The target is an RHS repeat domain-containing protein from Desulfocucumis palustris, possibly a single domain of it: DLNNNTITYGYEGDLLTGVTDTAGRTTAITYNQENKISNIKDQRENPTSYTYDSEGNLETVTDPMGYITRYGYDANHNLVEVTSPAGTKYRLSYDAEGHLTGAADGLNNTTEFTWNFQDGLSELTDP

The starting binder is an antibody Fv, with a heavy and a light chain: VH: QVQLQHSGGGLEQPGGSLRISCAASGFTFSKYWMSWVRQAPGKGLQWVSTILPDGISKHYADSVRGRFTVSRDTSKNMVYLQMNSLRVEDTALYYCVKVYDYFDFWGQGTLVTVSS VL: DIQMTQSPATLSVSPGETVTLSCRASQSITDYVAWYRHKAGQAPMILVSGASSRESGAPARFSGSGYGTEFTLTITSLQSEDFAVYYCLQYFPALFTFGQGTKVEVK

The two are predicted to dock like this:
Amino acid sequence: DLNNNTITYGYEGDLLTGVTDTAGRTTAITYNQENKISNIKDQRENPTSYTYDSEGNLETVTDPMGYITRYGYDANHNLVEVTSPAGTKYRLSYDAEGHLTGAADGLNNTTEFTWNFQDGLSELTDP
Amino acid sequence: QVQLQHSGGGLEQPGGSLRISCAASGFTFSKYWMSWVRQAPGKGLQWVSTILPDGISKHYADSVRGRFTVSRDTSKNMVYLQMNSLRVEDTALYYCVKVYDYFDFWGQGTLVTVSS
Amino acid sequence: DIQMTQSPATLSVSPGETVTLSCRASQSITDYVAWYRHKAGQAPMILVSGASSRESGAPARFSGSGYGTEFTLTITSLQSEDFAVYYCLQYFPALFTFGQGTKVEVK
């Protein structure tokens, strides 16, 4: 199969609804009424569910086993708290320009961050 | 004001099927998890099933997995529980429940009786 | 699965007494516990969430406590409407589990 290196993209209107890899395995993407991602079903059909608060910020992520990661925001829509499925709370701090400068758990363990364009915080996309 | 209006219910034989439903109003239905909770005569409360806002992610108690299917219709603000391969132990008052982390608001319930 | 074990199964007490009900989880659930009062013929009423946060419609005589695996509900100065069955609920994952209930009845 000389062309089996093709990745295929499925759409419903302008919304990406499926990605099929070179092995024919499909990831399915479903959207809510505000056109935000509400479910991603992985290639083994395991669903991850996404919910949003009234401001449109990502509020929860529920994994296929039902475990929930929760996200809290301040009045400026900055992410200020992450609660892991184990219940550990991480509090996030920002500088005056809105860059993440620190994360602290409830036991005063503090991780400091230098934000750049390539870091993983781009992966917590806030619509 | 939050309201959960039950419908369906009734008598069925073991091995039969029944669908019960719940009409929601007074809140933004599409934003909330919905659950079914039941109580058999003389027994405690038992969680049965939950459906997440996406209408895709569903969870079931072991005692009903494979026999019951929960679904929702956001355009009609409806939650359904399709109960197949019914057993006598499925006899219970079934509550539809609005979920916000925990069971926030309960309907009044509908009775399902499974007997020969 | 997370199992919730309530004790005692039945508690016989007089009005005006203070009682403490217990609930034990089979694994740590941090503070993801809610308590419900269930009177016959009515839908359950939430009393406490987050192990210790009294819900706005719940009378002040109800208080909850606990973290991890051990949880309690305390009812001070029992009233006539408090003779009912009480349930704890874990809501740690989306696989909710009730305890088997504690019946509080008049002595």

The site spans several strands of the target and the loops between them. Heavy-chain Asp54 and Ser57 hydrogen bond to target Asn39, while heavy-chain Trp33, Leu52 and Pro53 rest against target Ile68, Thr62 and Thr51, respectively. Heavy-chain Lys31 forms a salt bridge with target Glu34, and heavy-chain Asp101 forms one with target Arg70. The light chain reaches Arg70 too, along with the target's surface around Gly66 and Ala86.

Residues are numbered sequentially along each chain, rather than by an antibody convention. Nothing here is measured in a laboratory: all structures and binding effects are computed predictions.

## Step 1: Two histidines and a glycine

What happens on changing heavy-chain leucine 52 to histidine, light-chain tyrosine 32 to histidine and light-chain proline 93 to glycine? Computed binding falls sharply from the start. The original residues lie against target Thr62, Arg70 and Tyr67, respectively, and the variant has no reliable placement. More polar side chains and a looser backbone may weaken that fit, but their effects cannot be separated.

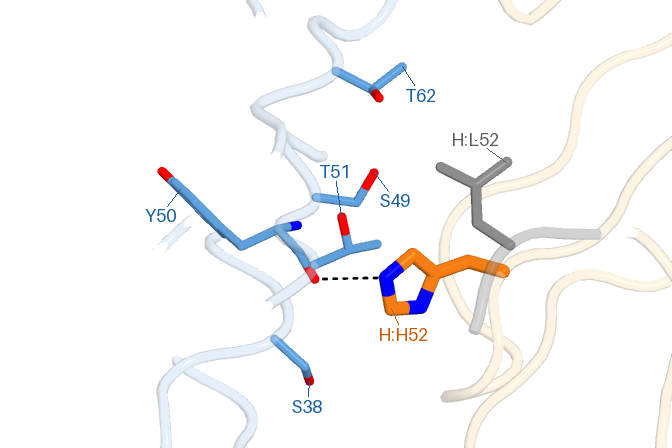
Heavy-chain leucine 52 to histidine near target Ser49, Thr51 and Thr62, with the old side chain gray, the new one orange and target residues blue. Here and below, any dashes link polar atoms that lie close in one sampled model; a bond that most other predictions lack is treated as absent in the text.

## Step 2: Heavy-chain 52 and light-chain 32

How about heavy-chain leucine 52 to tyrosine with light-chain tyrosine 32 to asparagine? The calculation strongly disfavors the pair. The same contacts with target Thr62 and Arg70 are at stake, and no dependable pose emerges. Both steps so far remove the tyrosine ring beside Arg70, which hints at its value, though both also alter the leucine.

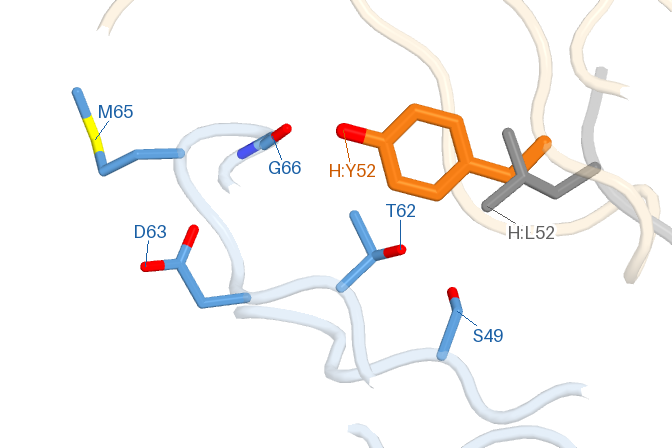
Heavy-chain leucine 52 to tyrosine, with target Ser49, Thr62, Met65 and Gly66.

## Step 3: Two aromatic positions

What follows from heavy-chain tryptophan 33 to asparagine and light-chain phenylalanine 92 to tryptophan? By the model, this variant is far less likely to bind. Trp33 originally covers target Ile68, and Phe92 meets target Ala86. Asparagine offers little nonpolar surface, while tryptophan needs more room than phenylalanine. Either could matter, but the pose is too uncertain to tell.

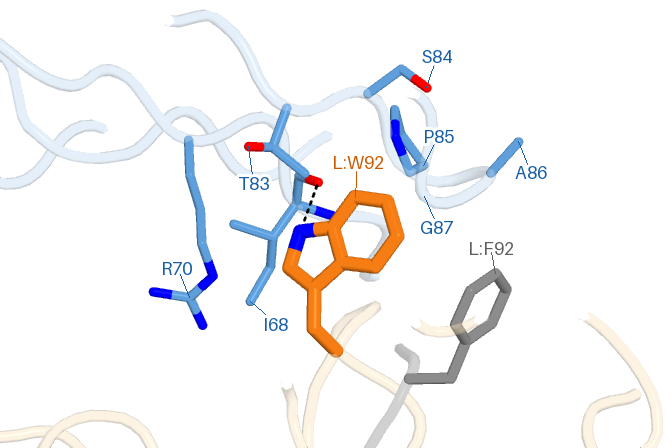
Light-chain phenylalanine 92 to tryptophan, with target Ile68, Arg70, Pro85 and Ala86.

## Step 4: Heavy-chain 57 and light-chain 92

Where do heavy-chain serine 57 to phenylalanine and light-chain phenylalanine 92 to tyrosine lead? The design ranks far worse. Phenylalanine lacks the hydroxyl that suits Ser57 to hydrogen bonding with target Asn39, and tyrosine adds one to the ring that met target Ala86. The model finds no convincing arrangement, so the new contacts are unknown.

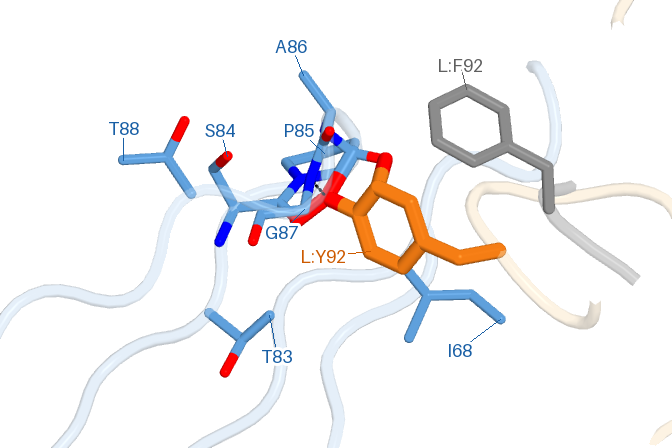
Light-chain phenylalanine 92 to tyrosine, with target Ile68, Pro85, Ala86 and Gly87.

## Step 5: The first light-chain loop

What comes of light-chain glutamine 27 to valine and light-chain aspartate 31 to glutamate? Computed binding is essentially unchanged, so the starting design stays. Position 27 has no consistent contact before or after. Asp31 has none either, but the longer glutamate reaches target Lys89 and forms a salt bridge.

Meanwhile, light-chain Phe92 moves from target Ala86 to Ile68 and Arg70, and light-chain Pro93 leaves target Tyr67. A new charge pair does not guarantee a net gain.

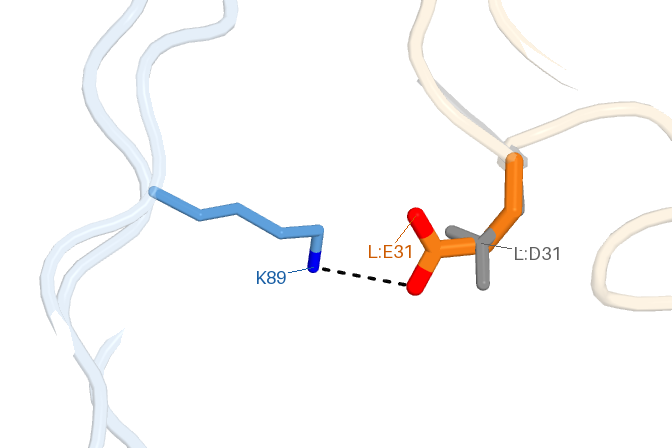
Light-chain aspartate 31 to glutamate beside target Lys89, with the old binder laid onto the new pose.

## Step 6: Three loops at once

What about heavy-chain leucine 52 to threonine, light-chain threonine 30 to tyrosine and light-chain tyrosine 91 to histidine? The variant ranks about level with the best design so far and is not kept. Light-chain Thr30 and Tyr91 only graze the target. In their place, Tyr30 lies against target Thr83, Gly87 and Lys89 and hydrogen bonds to the Gly87 backbone, while His91 hydrogen bonds to target Arg70.

However, heavy-chain Thr52 gives up the leucine's contact with target Thr62 and just brushes Ser49. The pose shifts, and heavy-chain Trp33 and Pro53 lose their original partners. Gains and losses may cancel.

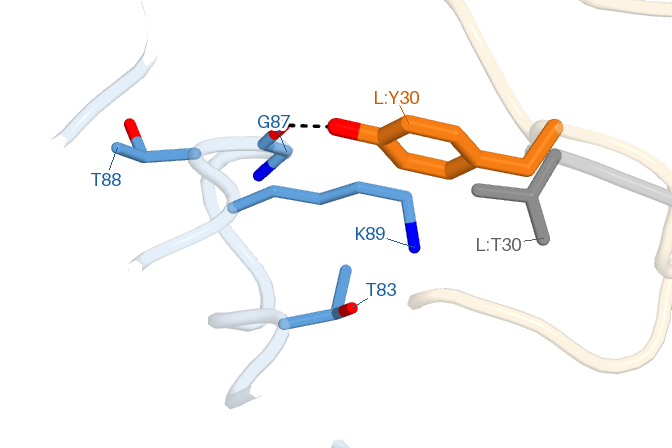
Light-chain threonine 30 to tyrosine near target Thr83, Gly87 and Lys89, with the old binder laid onto the new pose.

## Step 7: Positions 57 and 92 again

How does heavy-chain serine 57 to threonine fare with light-chain phenylalanine 92 to tyrosine? Computed binding drops steeply, and the complex cannot be placed with confidence. Threonine keeps a hydroxyl that could serve target Asn39, so suspicion falls on the tyrosine shared with step 4, at the position facing target Ala86. Still, position 57 might simply tolerate nothing larger than serine.

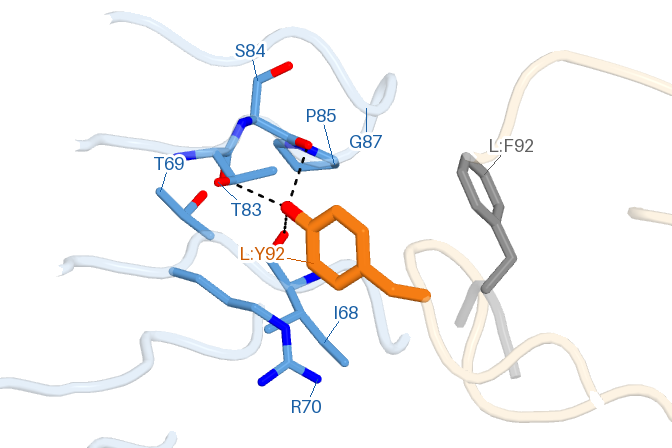
Light-chain phenylalanine 92 to tyrosine, with target Ile68, Arg70, Pro85 and Gly87.

## Step 8: Heavy-chain 101 and light-chain 92

What is the effect of heavy-chain aspartate 101 to tyrosine and light-chain phenylalanine 92 to valine? The pair is heavily disfavored by the calculation. Tyrosine cannot make the salt bridge to target Arg70, and valine has less reach than the ring that touched target Ala86. The lost charge is a plausible cause, though no trustworthy pose is available to support it.

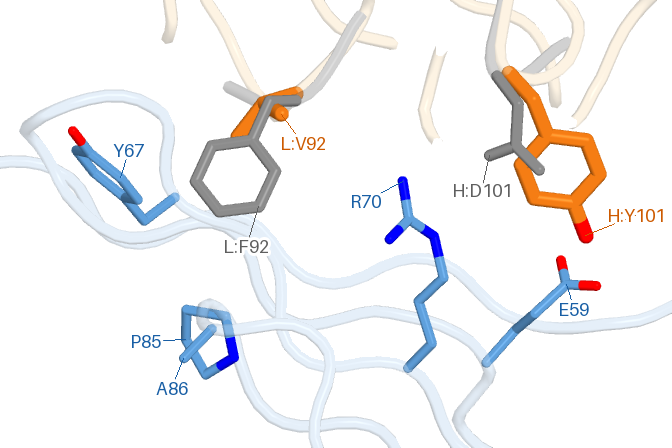
Heavy-chain aspartate 101 to tyrosine and light-chain phenylalanine 92 to valine, laid onto the earlier pose near target Glu59, Arg70 and Ala86.

## Step 9: Two charged positions and a leucine

What if we change heavy-chain lysine 31 to leucine, heavy-chain aspartate 101 to glutamate and light-chain leucine 95 to glycine? The model makes binding much less likely and settles on no clear pose. Leucine cannot replace the salt bridge to target Glu34. Glutamate keeps the charge facing target Arg70 but changes its reach. Leu95 only skims target Met65, though glycine could loosen its loop. Any of these may contribute.

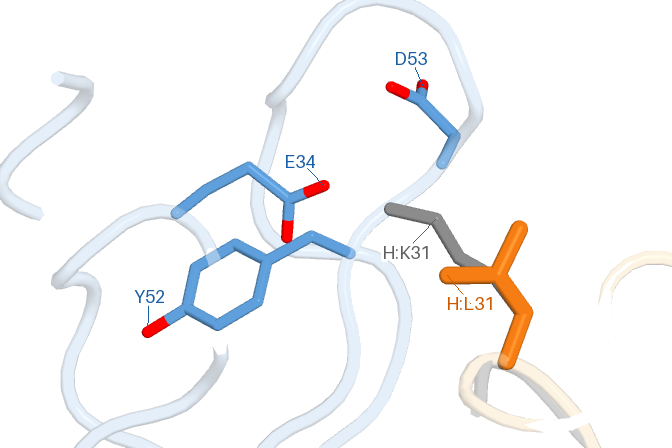
Heavy-chain lysine 31 to leucine, laid onto the earlier pose near target Glu34, Tyr52 and Asp53.

## Step 10: The third light-chain loop

What do light-chain phenylalanine 92 to glycine and light-chain alanine 94 to threonine do? Computed binding goes up, and this becomes the best design so far. Gly92 gives up the ring's contact with target Ala86 and lightly touches Ile68 and Arg70. Position 94 trades its backbone hydrogen bond and packing at target Gly66 for contact with target Tyr67.

Heavy-chain Trp33 gains target Thr51 and Thr60, although heavy-chain Asp101 now lies near the like-charged target Glu59. The contacts do not clearly explain the gain; a flexible glycine may let the loop settle differently.

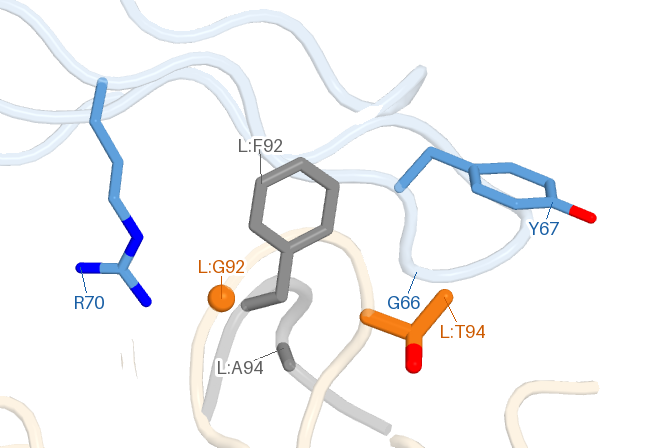
Light-chain phenylalanine 92 to glycine and alanine 94 to threonine near target Gly66, Tyr67 and Arg70, with the old binder laid onto the new pose.

## Step 11: Light-chain 31, 92 and 93

From that design, what results from light-chain aspartate 31 to glutamate, glycine 92 to phenylalanine and proline 93 to serine? The variant ranks better, and all three replacements are carried forward. The restored Phe92 lies across target Pro85, Ala86 and Gly87, and its backbone hydrogen bonds to target Arg70. Ser93 only brushes target Gly66 and Ile68, whereas the proline had touched Pro85 and made a backbone hydrogen bond with Ile68.

Asp31 already pairs with target Lys89 in the previous design, and Glu31 keeps that bridge while nearing the like-charged target Glu81. Heavy-chain Tyr100 gains a hydrogen bond to target Glu59, and light-chain Thr94 makes the backbone bond to Gly66. Removing proline may help the ring seat itself, but no replacement is tested alone.

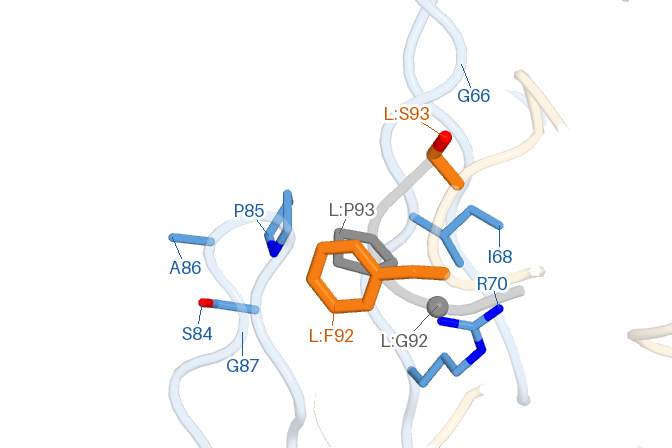
Light-chain glycine 92 to phenylalanine and proline 93 to serine, with target Gly66, Ile68, Arg70, Pro85 and Ala86.

## Step 12: Heavy-chain 53 and light-chain 93

What does the model make of heavy-chain proline 53 to valine with light-chain serine 93 to aspartate? It ranks them far below the best design so far, without a credible pose. Pro53 rests on target Thr51 and may hold its loop in shape. Aspartate brings a charge where serine grazed the uncharged target Gly66 and Ile68. Either replacement could be costly.

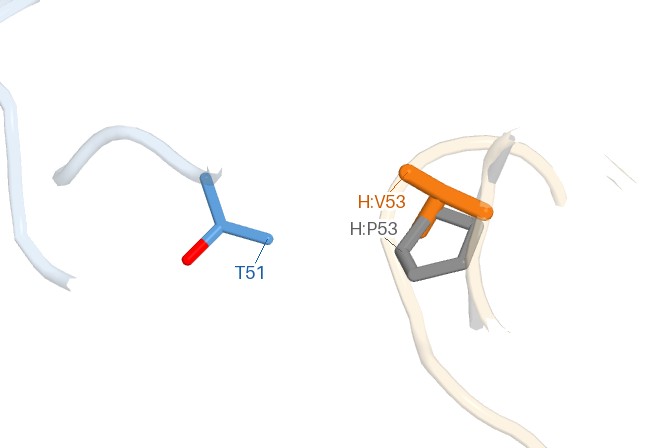
Heavy-chain proline 53 to valine, laid onto the earlier pose beside target Thr51.

## Step 13: Heavy-chain 30 and light-chain 94

How do heavy-chain serine 30 to histidine and light-chain threonine 94 to alanine compare? The calculation favors them, and both are kept. Serine scarcely reaches target Gln33, whereas the larger histidine lies against it and hydrogen bonds to target Glu34.

Ala94 keeps the backbone bond and packing at target Gly66, while shedding threonine's additional hydrogen bond there and its contact with Ile68. Heavy-chain Trp33 gains target Thr51 and Thr62. Histidine's reach is an appealing explanation, but the smaller alanine may also help the chains settle.

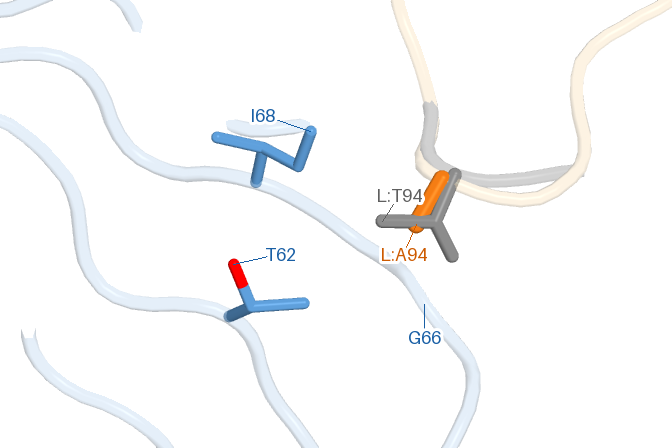
Light-chain threonine 94 to alanine, with target Thr62, Gly66 and Ile68.

## Step 14: Two amides and a tyrosine

What happens with heavy-chain aspartate 101 to asparagine, light-chain glutamate 31 to asparagine and light-chain phenylalanine 92 to tyrosine? Computed binding goes down markedly, and the replacements are dropped. Neutral asparagines cannot maintain the salt bridges to target Arg70 and Lys89, and tyrosine adds a hydroxyl to the ring lying on target Pro85 through Gly87. With the pose unresolved, the causes remain entangled.

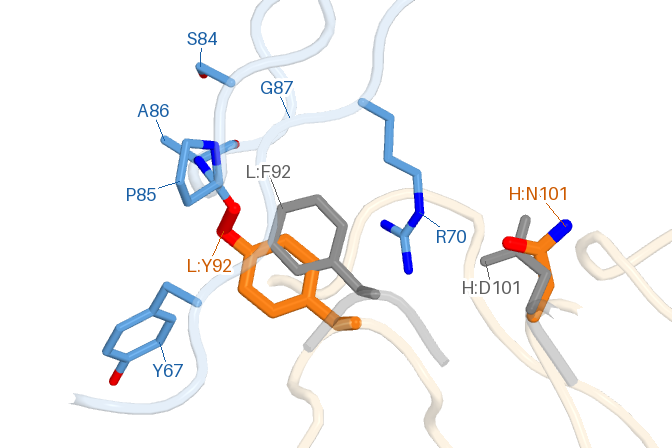
Light-chain phenylalanine 92 to tyrosine and heavy-chain aspartate 101 to asparagine, with target Arg70, Pro85, Ala86 and Gly87.

## What this target wants

The best design overall comes from step 13: VH: QVQLQHSGGGLEQPGGSLRISCAASGFTFHKYWMSWVRQAPGKGLQWVSTILPDGISKHYADSVRGRFTVSRDTSKNMVYLQMNSLRVEDTALYYCVKVYDYFDFWGQGTLVTVSS VL: DIQMTQSPATLSVSPGETVTLSCRASQSITEYVAWYRHKAGQAPMILVSGASSRESGAPARFSGSGYGTEFTLTITSLQSEDFAVYYCLQYFSALFTFGQGTKVEVK

It ranks far better than the start and has a confidently predicted interface. Its net replacements are heavy-chain serine 30 to histidine, light-chain aspartate 31 to glutamate and light-chain proline 93 to serine.

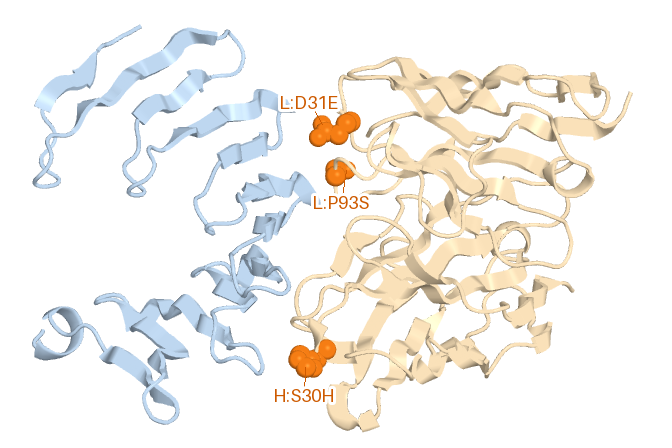
The whole final complex, with the target pale blue, the binder pale orange and side chains that differ from the start as orange spheres.

The predictions favor surrounding target Arg70 with an aspartate at heavy-chain 101, a tyrosine at light-chain 32 and backbone hydrogen bonds from light-chain 91 and 92. An acidic residue at light-chain 31 suits target Lys89, and a small one at light-chain 94 fits against target Gly66. Phenylalanine at light-chain 92, beside serine at 93, covers the target's Pro85 loop, although glycine at 92 also appears in an improved design.

On the heavy chain, the favored design uses Trp33, Leu52 and Pro53 to cover target Thr51, Thr62 and Ile68. Short polar side chains at 54 and 57 meet target Asn39, His30 reaches target Gln33 and Glu34, and Tyr100 hydrogen bonds to target Glu59.

The calculations argue against replacing heavy-chain Asp101, heavy-chain Ser57 or light-chain Tyr32, and against tyrosine, tryptophan or valine at light-chain 92. Each of these is tested only alongside other replacements, so the cautions apply most firmly to the combinations tried.